The surface this binder covered on 3-mercaptopropionate dioxygenase, an enzyme from Pseudomonadota, was mostly strands and loops, with aromatic and aliphatic side chains lying among charged ones. The binder was a helical miniprotein of 91 residues. All the structures and binding effects described here were computed, not measured.

Target sequence: MRVPSTQFNRFVRDFTQLVDNFPGDETQILSKGRELLVEIVRRDDWLPEEYAQAHPQYYQQYLLHADPADRFSVVSFVWGPGQKTPIHNHTVWALIGVLRGGERAESFEVGLPGQPMRSLGIEYLKPGTVESISPRTGDIHRVSNTYEDRVSISVHVYGGNIGRISRHVFDPQTSARKTFISGYSNDAEISG

Starting binder: QITLQHDNTQLAESAFEFSKLSKDKKKKVMKLMMKFAKDDEDLKELVKSKDVKSMLFDDDADTDELYEIFRKNEKLHFKFLKKFQKAIAQA

Here is the predicted structure of the unmutated complex.
Amino acid sequence: MRVPSTQFNRFVRDFTQLVDNFPGDETQILSKGRELLVEIVRRDDWLPEEYAQAHPQYYQQYLLHADPADRFSVVSFVWGPGQKTPIHNHTVWALIGVLRGGERAESFEVGLPGQPMRSLGIEYLKPGTVESISPRTGDIHRVSNTYEDRVSISVHVYGGNIGRISRHVFDPQTSARKTFISGYSNDAEISG
Amino acid sequence: QITLQHDNTQLAESAFEFSKLSKDKKKKVMKLMMKFAKDDEDLKELVKSKDVKSMLFDDDADTDELYEIFRKNEKLHFKFLKKFQKAIAQA
């Protein structure tokens, strides 16, 4: 098993039961799923070191679990000092829990064609906290490590196999978009 | 192996930079790409492919096939990305 942790395996089991009990019910999945994710991100003692490794050039995302029916996936994000994403969307819901360090998340709204995107604000997430996003309430953001001098780690749950989903990155100056499929940092071990 | 996600994101960002270039600079980038691919048949074929053209010139292109090519051939992906970034910088 990819993550040999009793508490992570309980989390996966419980989240699987959650999506079994509330199929397609985003509101219930996010509400109850938040409580499940808080339970594992308030402790920083279960994530295998291989899925906690930063890279000097770019943030990493490691697939920890993919639901066999692609109803959800669990991913560790490892942010080296100062690392950040492009502005991007998700097309699926997500729960974002901070395990270590901190995340800075800036939300955006698309402008008219050729016009700048509009920032909707910035949130700073601390270890042990969980936030949700959804295409229904807004899912376009840029995420960065809060710190310029240390690694941050977050654990994300997505409403699909996020590394295989076609979505977009955005240009803040023009609101233009390009298609994008992220993949995973551990794609080689996932078998192709 | 470390960075399929990184390379995919860098490619999308570089495609943004390309889309903002003047018509003449876009032509220069494509000429430079063919020059850089001169002795690499796989890279040459990729640069000429409709998949790359769609990615570069259509903001809403269906890029699933291109990303599968890159996922299955990390060396080709990295070569394309680095040459593309170099060509943009020289244009």
């Amino acid at each position: 098993m990819r993550v040999p942790s009793t508490q992570f395996n309980r989390f996966v089991r419980d989240f699987t039961q959650l999506v079994d009990n509330f199929p397609g019910d985003e509101t219930q999945i996010l509400s109850k799923g938040r409580e499940l994710l808080v339970e594992i991100v308030r402790r920083d003692d279960w994530l295998p070191e291989e899925y906690a490794q930063a890279h000097p050039q770019y943030y990493q995302q490691y697939l920890l679990h993919a639901d066999p029916a692609d109803r959800f996936s669990v991913v560790s994000f490892v942010w080296g000092p100062g690392q950040k994403t492009p502005i991007h969307n998700h097309t699926v819901w997500a729960l974002i829990g901070v395990l270590r360090g901190g995340e800075r998340a800036e939300s955006f709204e698309v402008g008219l064609p050729g016009q700048p995107m509009r920032s909707l604000g910035i949130e700073y997430l601390k270890p042990g906290t969980v936030e949700s996003i959804s295409p229904r309430t807004g899912d376009i953001h840029r995420v960065s490590n809060t710190y310029e001098d240390r690694v941050s780690i977050s654990v994300h749950v997505y409403g699909g196999n996020i590394g295989r989903i076609s979505r977009h990155v955005f240009d803040p100056q023009t609101s233009a978009r390009k298609t994008f499929i992220s993949g995973y940092s551990n794609d080689a071990e996932i078998s192709g | 192996q470390i960075t399929l996600q990184h390379d995919n994101t860098q490619l999308a960002e570089s495609a943004f930079e390309f889309s903002k270039l003047s018509k003449d600079k876009k032509k220069k980038v494509m000429k430079l790409m063919m020059k850089f691919a001169k002795d690499d048949e796989d890279l040459k074929e990729l640069v000429k492919s409709k998949d790359v053209k769609s990615m570069l010139f259509d903001d809403d292109a269906d890029t699933d096939e291109l990303y599968e090519i890159f996922r299955k051939n990390e060396k080709l992906h990295f070569k394309f990305l680095k040459k593309f970034q170099k060509a943009i910088a020289q244009a």

The first mutation, F16S, left the binder about equally good in predicted affinity. In the binder's first helix, Phe16 had rested against target residues Val169, Phe170, Asp171, Ala176, Arg177 and Lys178. Serine only grazed Asp171 and Lys178, but binder Ala12 picked up a contact with target Val169, perhaps offsetting the loss. The starting design was kept.

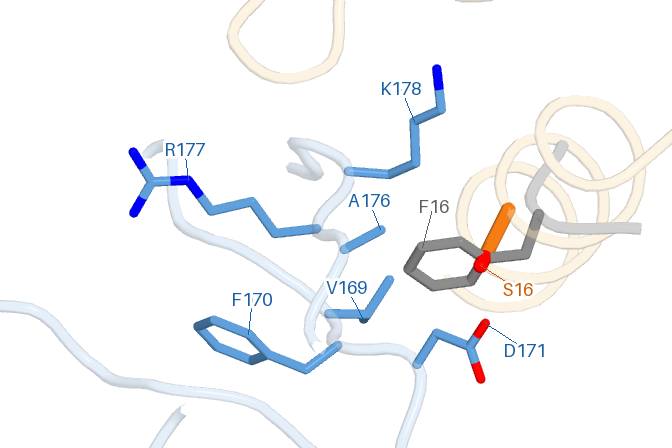
F16S beside target Val169 to Asp171 and Ala176 to Lys178, with the old side chain gray, the new one orange and target residues blue. Throughout, dashed lines are the polar contacts of just the one model drawn; the text follows the consensus of the predictions, so the two can differ.

The D59Y variant's predicted affinity increased. Asp59, in a binder loop, had formed a salt bridge with target Lys178. Tyrosine instead hydrogen-bonded to the target backbone at Gly114, Thr174 and Ala176, and lay against Ala176. The pose shifted, and binder Lys20 gained a hydrogen bond to target Gln173. Tyrosine's longer reach may explain the benefit, and this became the best design so far.

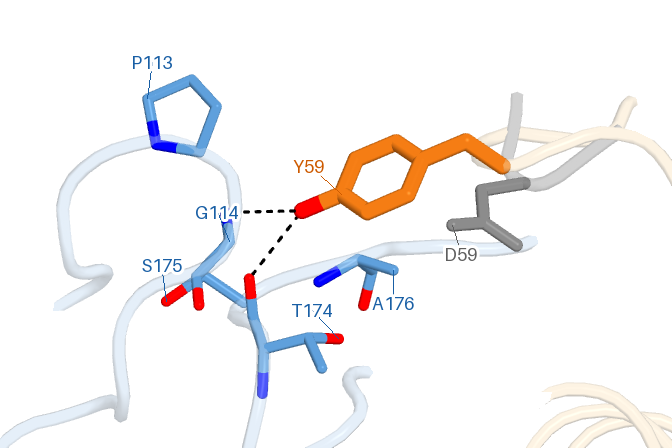
D59Y with target Gly114, Thr174 and Ala176, the old binder overlaid on the new pose.

With D7L, T9M and F16E together, the computed strength of binding shrank sharply. In the binder, Asp7 had made no lasting contact, Thr9 had touched target Pro86 and Phe180, and Phe16 had covered the patch around target Val169. The variant could not be placed reliably. A glutamate near target Asp171 could be repelled, though no single mutation can be blamed.

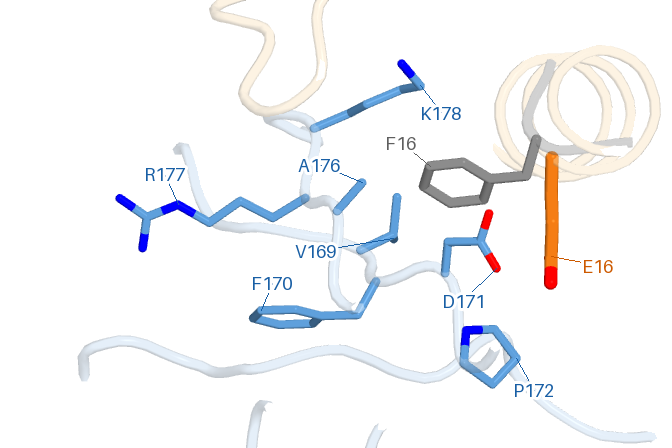
F16E with target Val169 to Pro172 and Ala176 to Lys178.

E74P brought a loss of predicted affinity. Neither residue at this position in the binder's sixth helix made a steady target contact, yet binder Lys20 let go of target Gln173, and binder Tyr59 lost its bond to target Gly114. Proline lacks the backbone hydrogen that helices use for bonding, so it may have disturbed the fold.

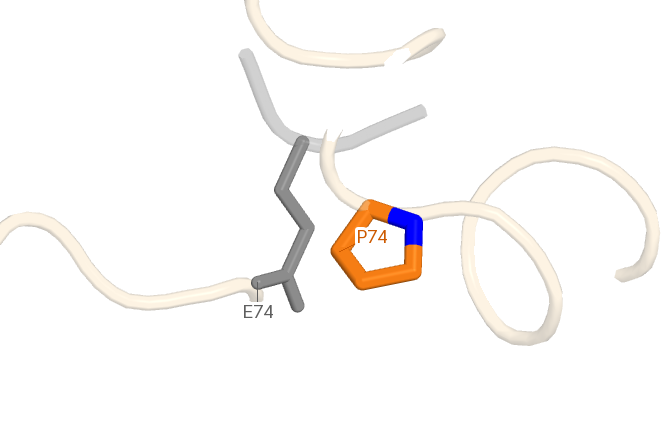
E74P, with no target residue near enough to draw.

F16R, Y59F and A61L, applied together, yielded a far looser binder in the prediction, with no dependable pose. The changes put a charge where binder Phe16 had packed and removed the hydroxyl from binder Tyr59, which had bonded to the target backbone. They also enlarged binder Ala61, whose backbone had paired with target Arg177 and Thr179. Any of these could have contributed.

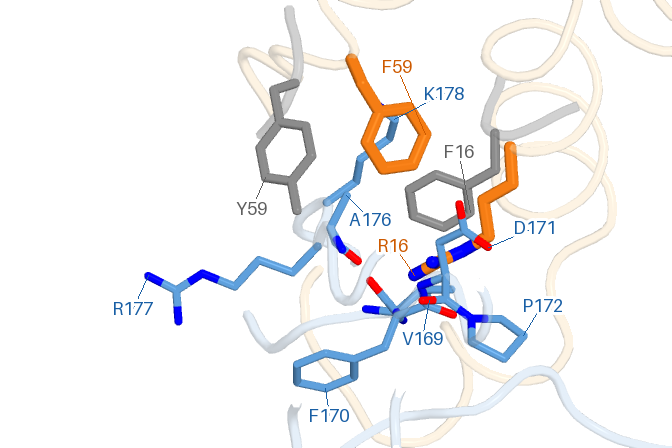
F16R and Y59F overlaid on the earlier pose, with target Val169 to Pro172 and Ala176 to Lys178.

F16L left the binder about as strong as the best design so far, by prediction. Leucine touched the same target residues as phenylalanine, suggesting that this patch did not require an aromatic ring. The mutation was not kept at this stage.

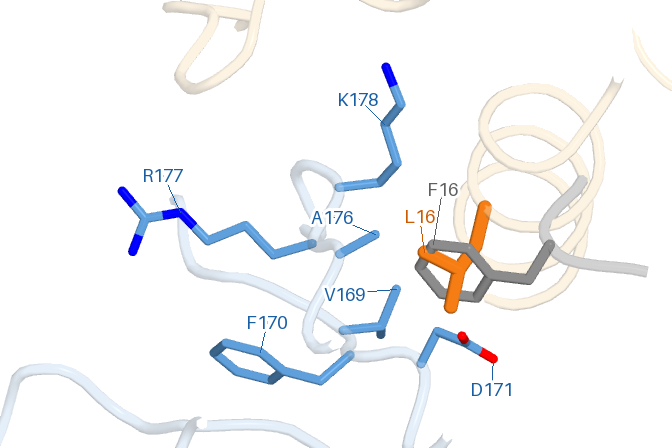
F16L against target Val169 to Asp171 and Ala176 to Lys178.

When F16L, Y59D and D64T were combined, modelled affinity increased greatly. Binder Leu16 kept phenylalanine's contacts, and the restored Asp59 traded tyrosine's hydrogen bonds for the salt bridge to target Lys178. In the binder's fifth helix, Asp64 had hydrogen-bonded to target Ser166 and Thr179 and leaned on Ile181, whereas threonine only brushed Ile181. The pose shifted, giving binder Asn8 a hydrogen bond to the backbone of target Ser182, and the backbone of binder Leu56 one to target Lys178.

Removing a charge beside target Ile181 may have let the binder settle better, but D64T was never tested alone, so the credit belongs to the combination. All three mutations were carried forward.

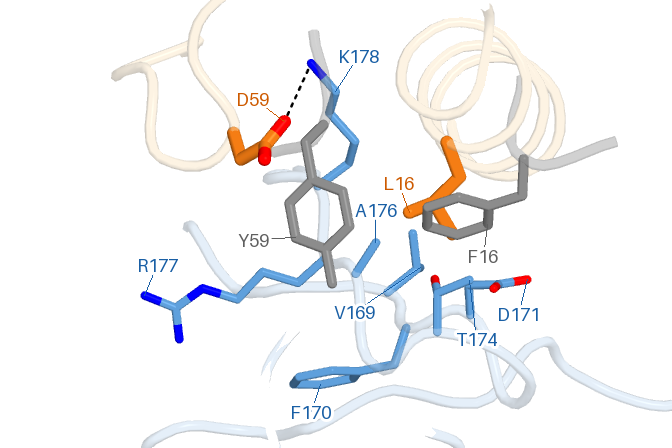
F16L and Y59D with target Val169 to Asp171, Thr174 and Ala176 to Lys178.

For the L56E variant, the predicted strength of binding shrank a great deal. Leu56, in the binder's fourth helix, had bonded through its backbone to target Lys178. Glutamate made no stable contact, and binder Asp60 lost its links to target His168 and Arg177. The leucine side chain may have been holding this stretch of binder in position.

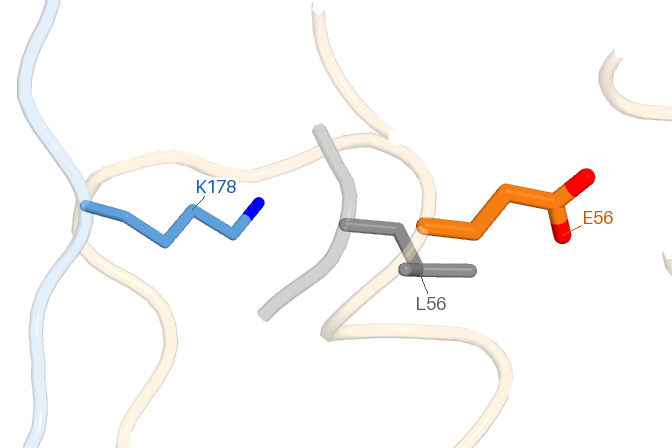
L56E with target Lys178.

L16M came with a loss of computed affinity. Methionine met the same target residues as leucine, so the contacts do not explain the result.

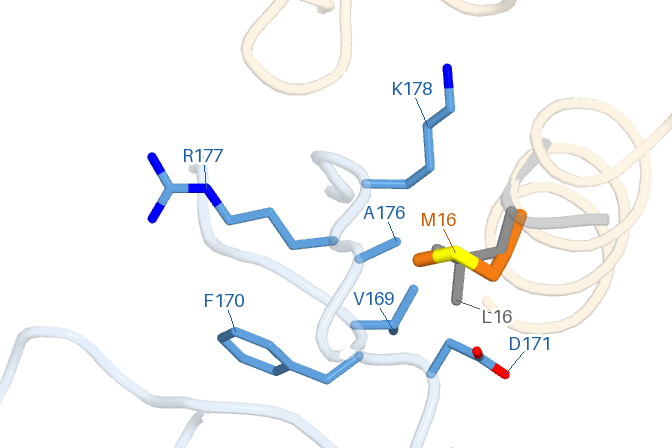
L16M beside target Val169 to Asp171 and Ala176 to Lys178.

D60N yielded a binder predicted to be roughly equivalent to the best design so far, and was set aside. The binder's loop aspartate had made a hydrogen bond to target His168 and a salt bridge to target Arg177. Neutral asparagine kept neither, so these interactions apparently added little, perhaps because water competes well for such groups.

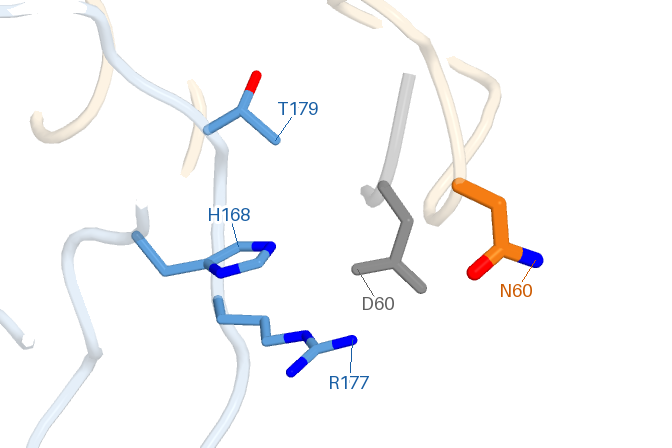
D60N with target His168, Arg177 and Thr179.

S19N, D60E and Y67I together left the binder much weaker in the prediction. Binder residue 19 moved its glancing contact from target Lys178 to Ala176, and binder Glu60 kept the salt bridge to target Arg177 but not the bond to His168. Binder Tyr67 had rested on target Ile181, whereas isoleucine sat against Thr179 and Phe180. Binder Asn8 and Leu56 also lost their bonds to target Ser182 and Lys178, respectively. The cost cannot be divided among the three mutations.

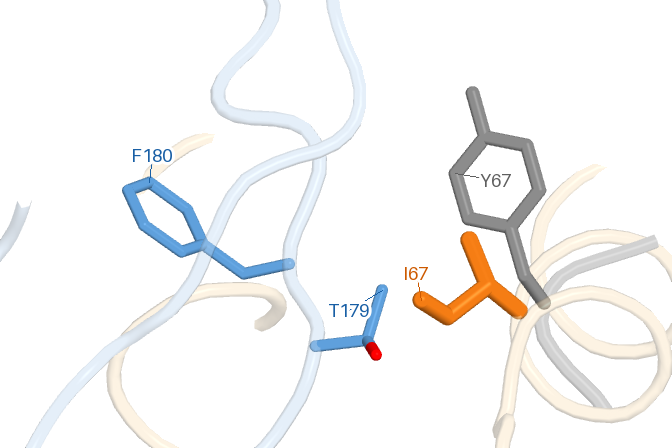
Y67I with target Thr179 and Phe180, the old binder overlaid on the new pose.

The T3N variant's expected affinity was essentially maintained. Thr3, in the binder's opening loop, had no regular partner, while asparagine hydrogen-bonded to target His55. A bond so near a chain end may be too mobile to add much, and threonine stayed.

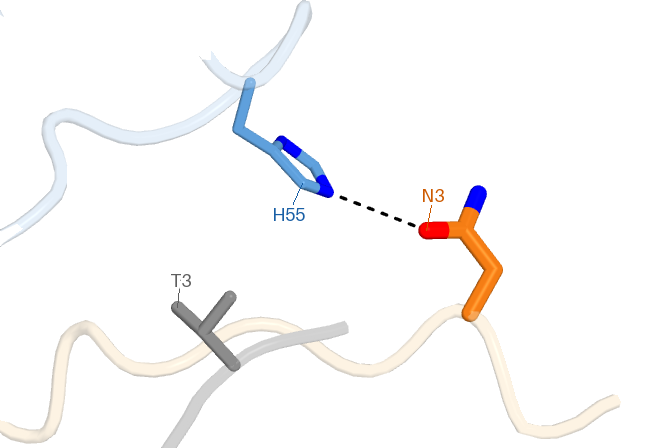
T3N with target His55, the old binder overlaid on the new pose.

For L56Q, the modelled strength of binding fell steeply. Glutamine lost the backbone bond to target Lys178, and binder Asn8 lost its bond to target Ser182. Since a neutral replacement fared as poorly as glutamate, the likelier cause in both cases was the loss of leucine's hydrophobic bulk.

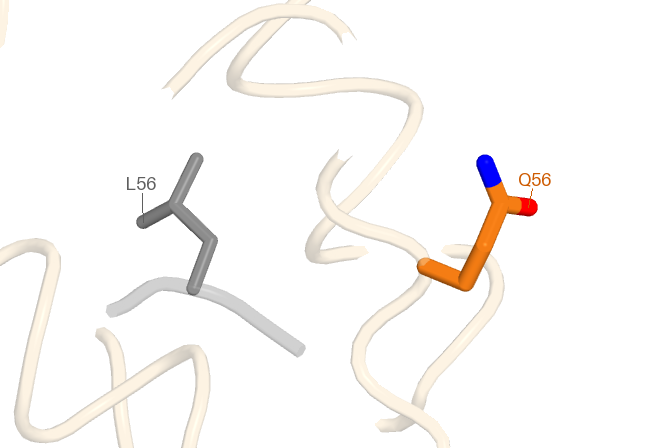
L56Q, with the old binder overlaid on the new pose and no target residue close enough to show.

M34K gave near parity in predicted affinity and was not retained. Neither methionine nor lysine engaged the target from this spot in the binder's second helix, which may be why the new charge was tolerated.

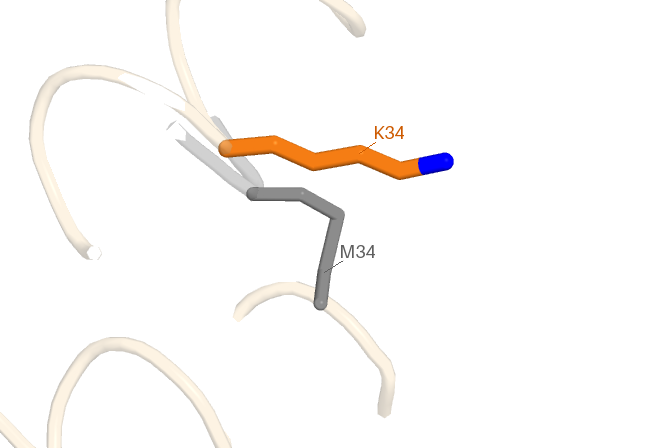
M34K, with no target residue within drawing range.

L4Q yielded a binder computed to be about level with the best design so far. Leu4, in the binder's first helix, had no persistent contact in that design, and glutamine only skimmed target Tyr184 and Asp187.

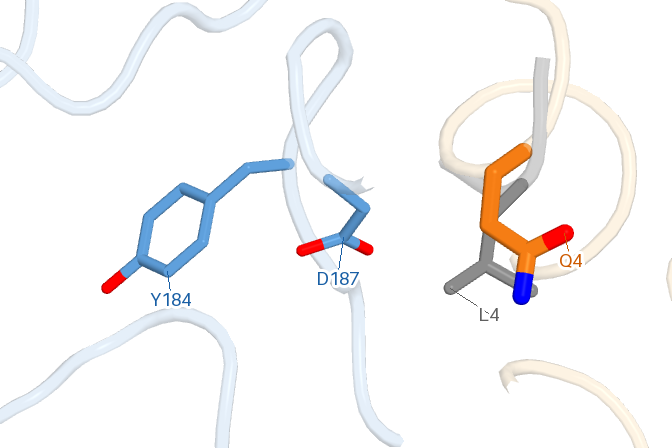
L4Q with target Tyr184 and Asp187.

L4S left the binder about equally good by prediction. Serine hydrogen-bonded to target Asp187, while binder Asn8 lost its bond to the backbone of target Ile181. Position 4 seemed indifferent to these substitutions, and leucine remained.

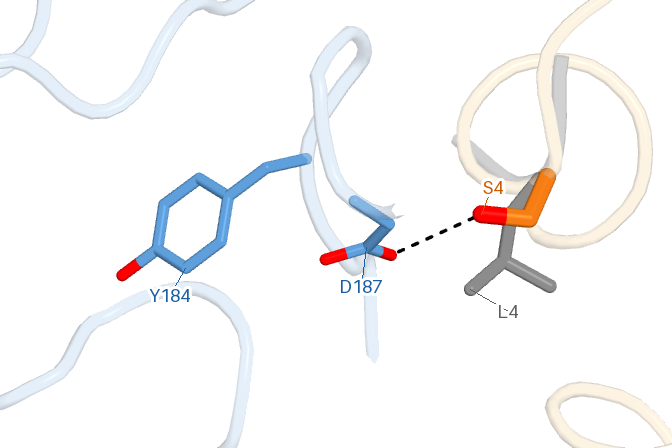
L4S with target Tyr184 and Asp187.

The E13M variant's predicted affinity increased. Glu13, in the binder's first helix, had lain against target Pro86, and methionine reached both Pro86 and Val169. An uncharged, flexible chain probably suited these nonpolar neighbours better than a carboxylate did. Binder Gln5 and Thr9 also gained contacts with target Tyr58, although binder Ala12 gave up target Val169. This became the best design so far.

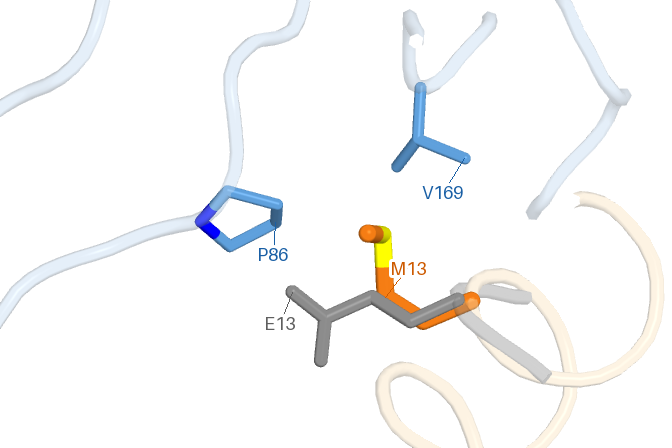
E13M with target Pro86 and Val169.

With Q5M, N8G and A12L, all in the binder's first helix, the computed strength of binding shrank markedly. Methionine kept part of Gln5's packing but lost its hydrogen bonds to target Tyr59 and Ser185. Glycine lost Asn8's bond to the backbone of target Ile181 and its contact with Ser182. Leucine added target Val169 to alanine's contact with Phe180. The missing hydrogen bonds or glycine's tendency to loosen helices could be responsible, but the mutations were not separated.

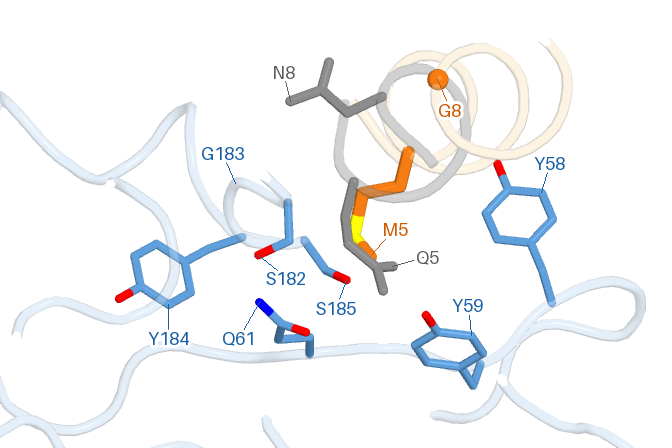
Q5M and N8G with target Tyr58, Tyr59, Gln61 and Ser182 to Ser185.

The best design overall was the E13M variant, which differed from the start by E13M, F16L and D64T, position 59 having returned to aspartate. It was predicted to bind far better than the starting design, and its interface was modelled with confidence.

Final binder: QITLQHDNTQLAMSALEFSKLSKDKKKKVMKLMMKFAKDDEDLKELVKSKDVKSMLFDDDADTTELYEIFRKNEKLHFKFLKKFQKAIAQA

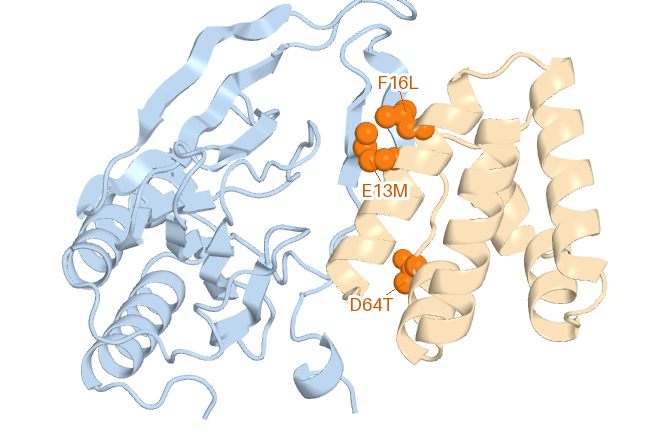
The final complex, with the target pale blue, the binder pale orange and the side chains that differ from the start as orange spheres.

Against this target, the predictions favored a binder whose first helix offered polar side chains early and nonpolar ones further along. Binder Gln5 and Asn8 hydrogen-bonded to target loops at Tyr59, Ser185 and Ile181, while methionine at binder position 13 did better than glutamate beside target Pro86 and Val169. At binder position 16, leucine matched phenylalanine and beat methionine, though serine also matched phenylalanine in the starting design. Charged residues there appeared only in combinations that fared very badly.

The other main contact region, binder residues 55 to 61, met target Arg177 to Thr179 through backbone hydrogen bonds and salt bridges. Here the predictions strongly favored leucine at binder position 56, while position 60 accepted aspartate or asparagine. Position 59 depended on context: tyrosine won as a single mutation, but the best design used aspartate alongside Leu16 and Thr64. Binder positions 3, 4 and 34 tolerated the replacements tried. The predictions argued against polar side chains at binder position 56, against proline at 74 and, less certainly, against giving up the hydrogen bonds of Gln5 and Asn8.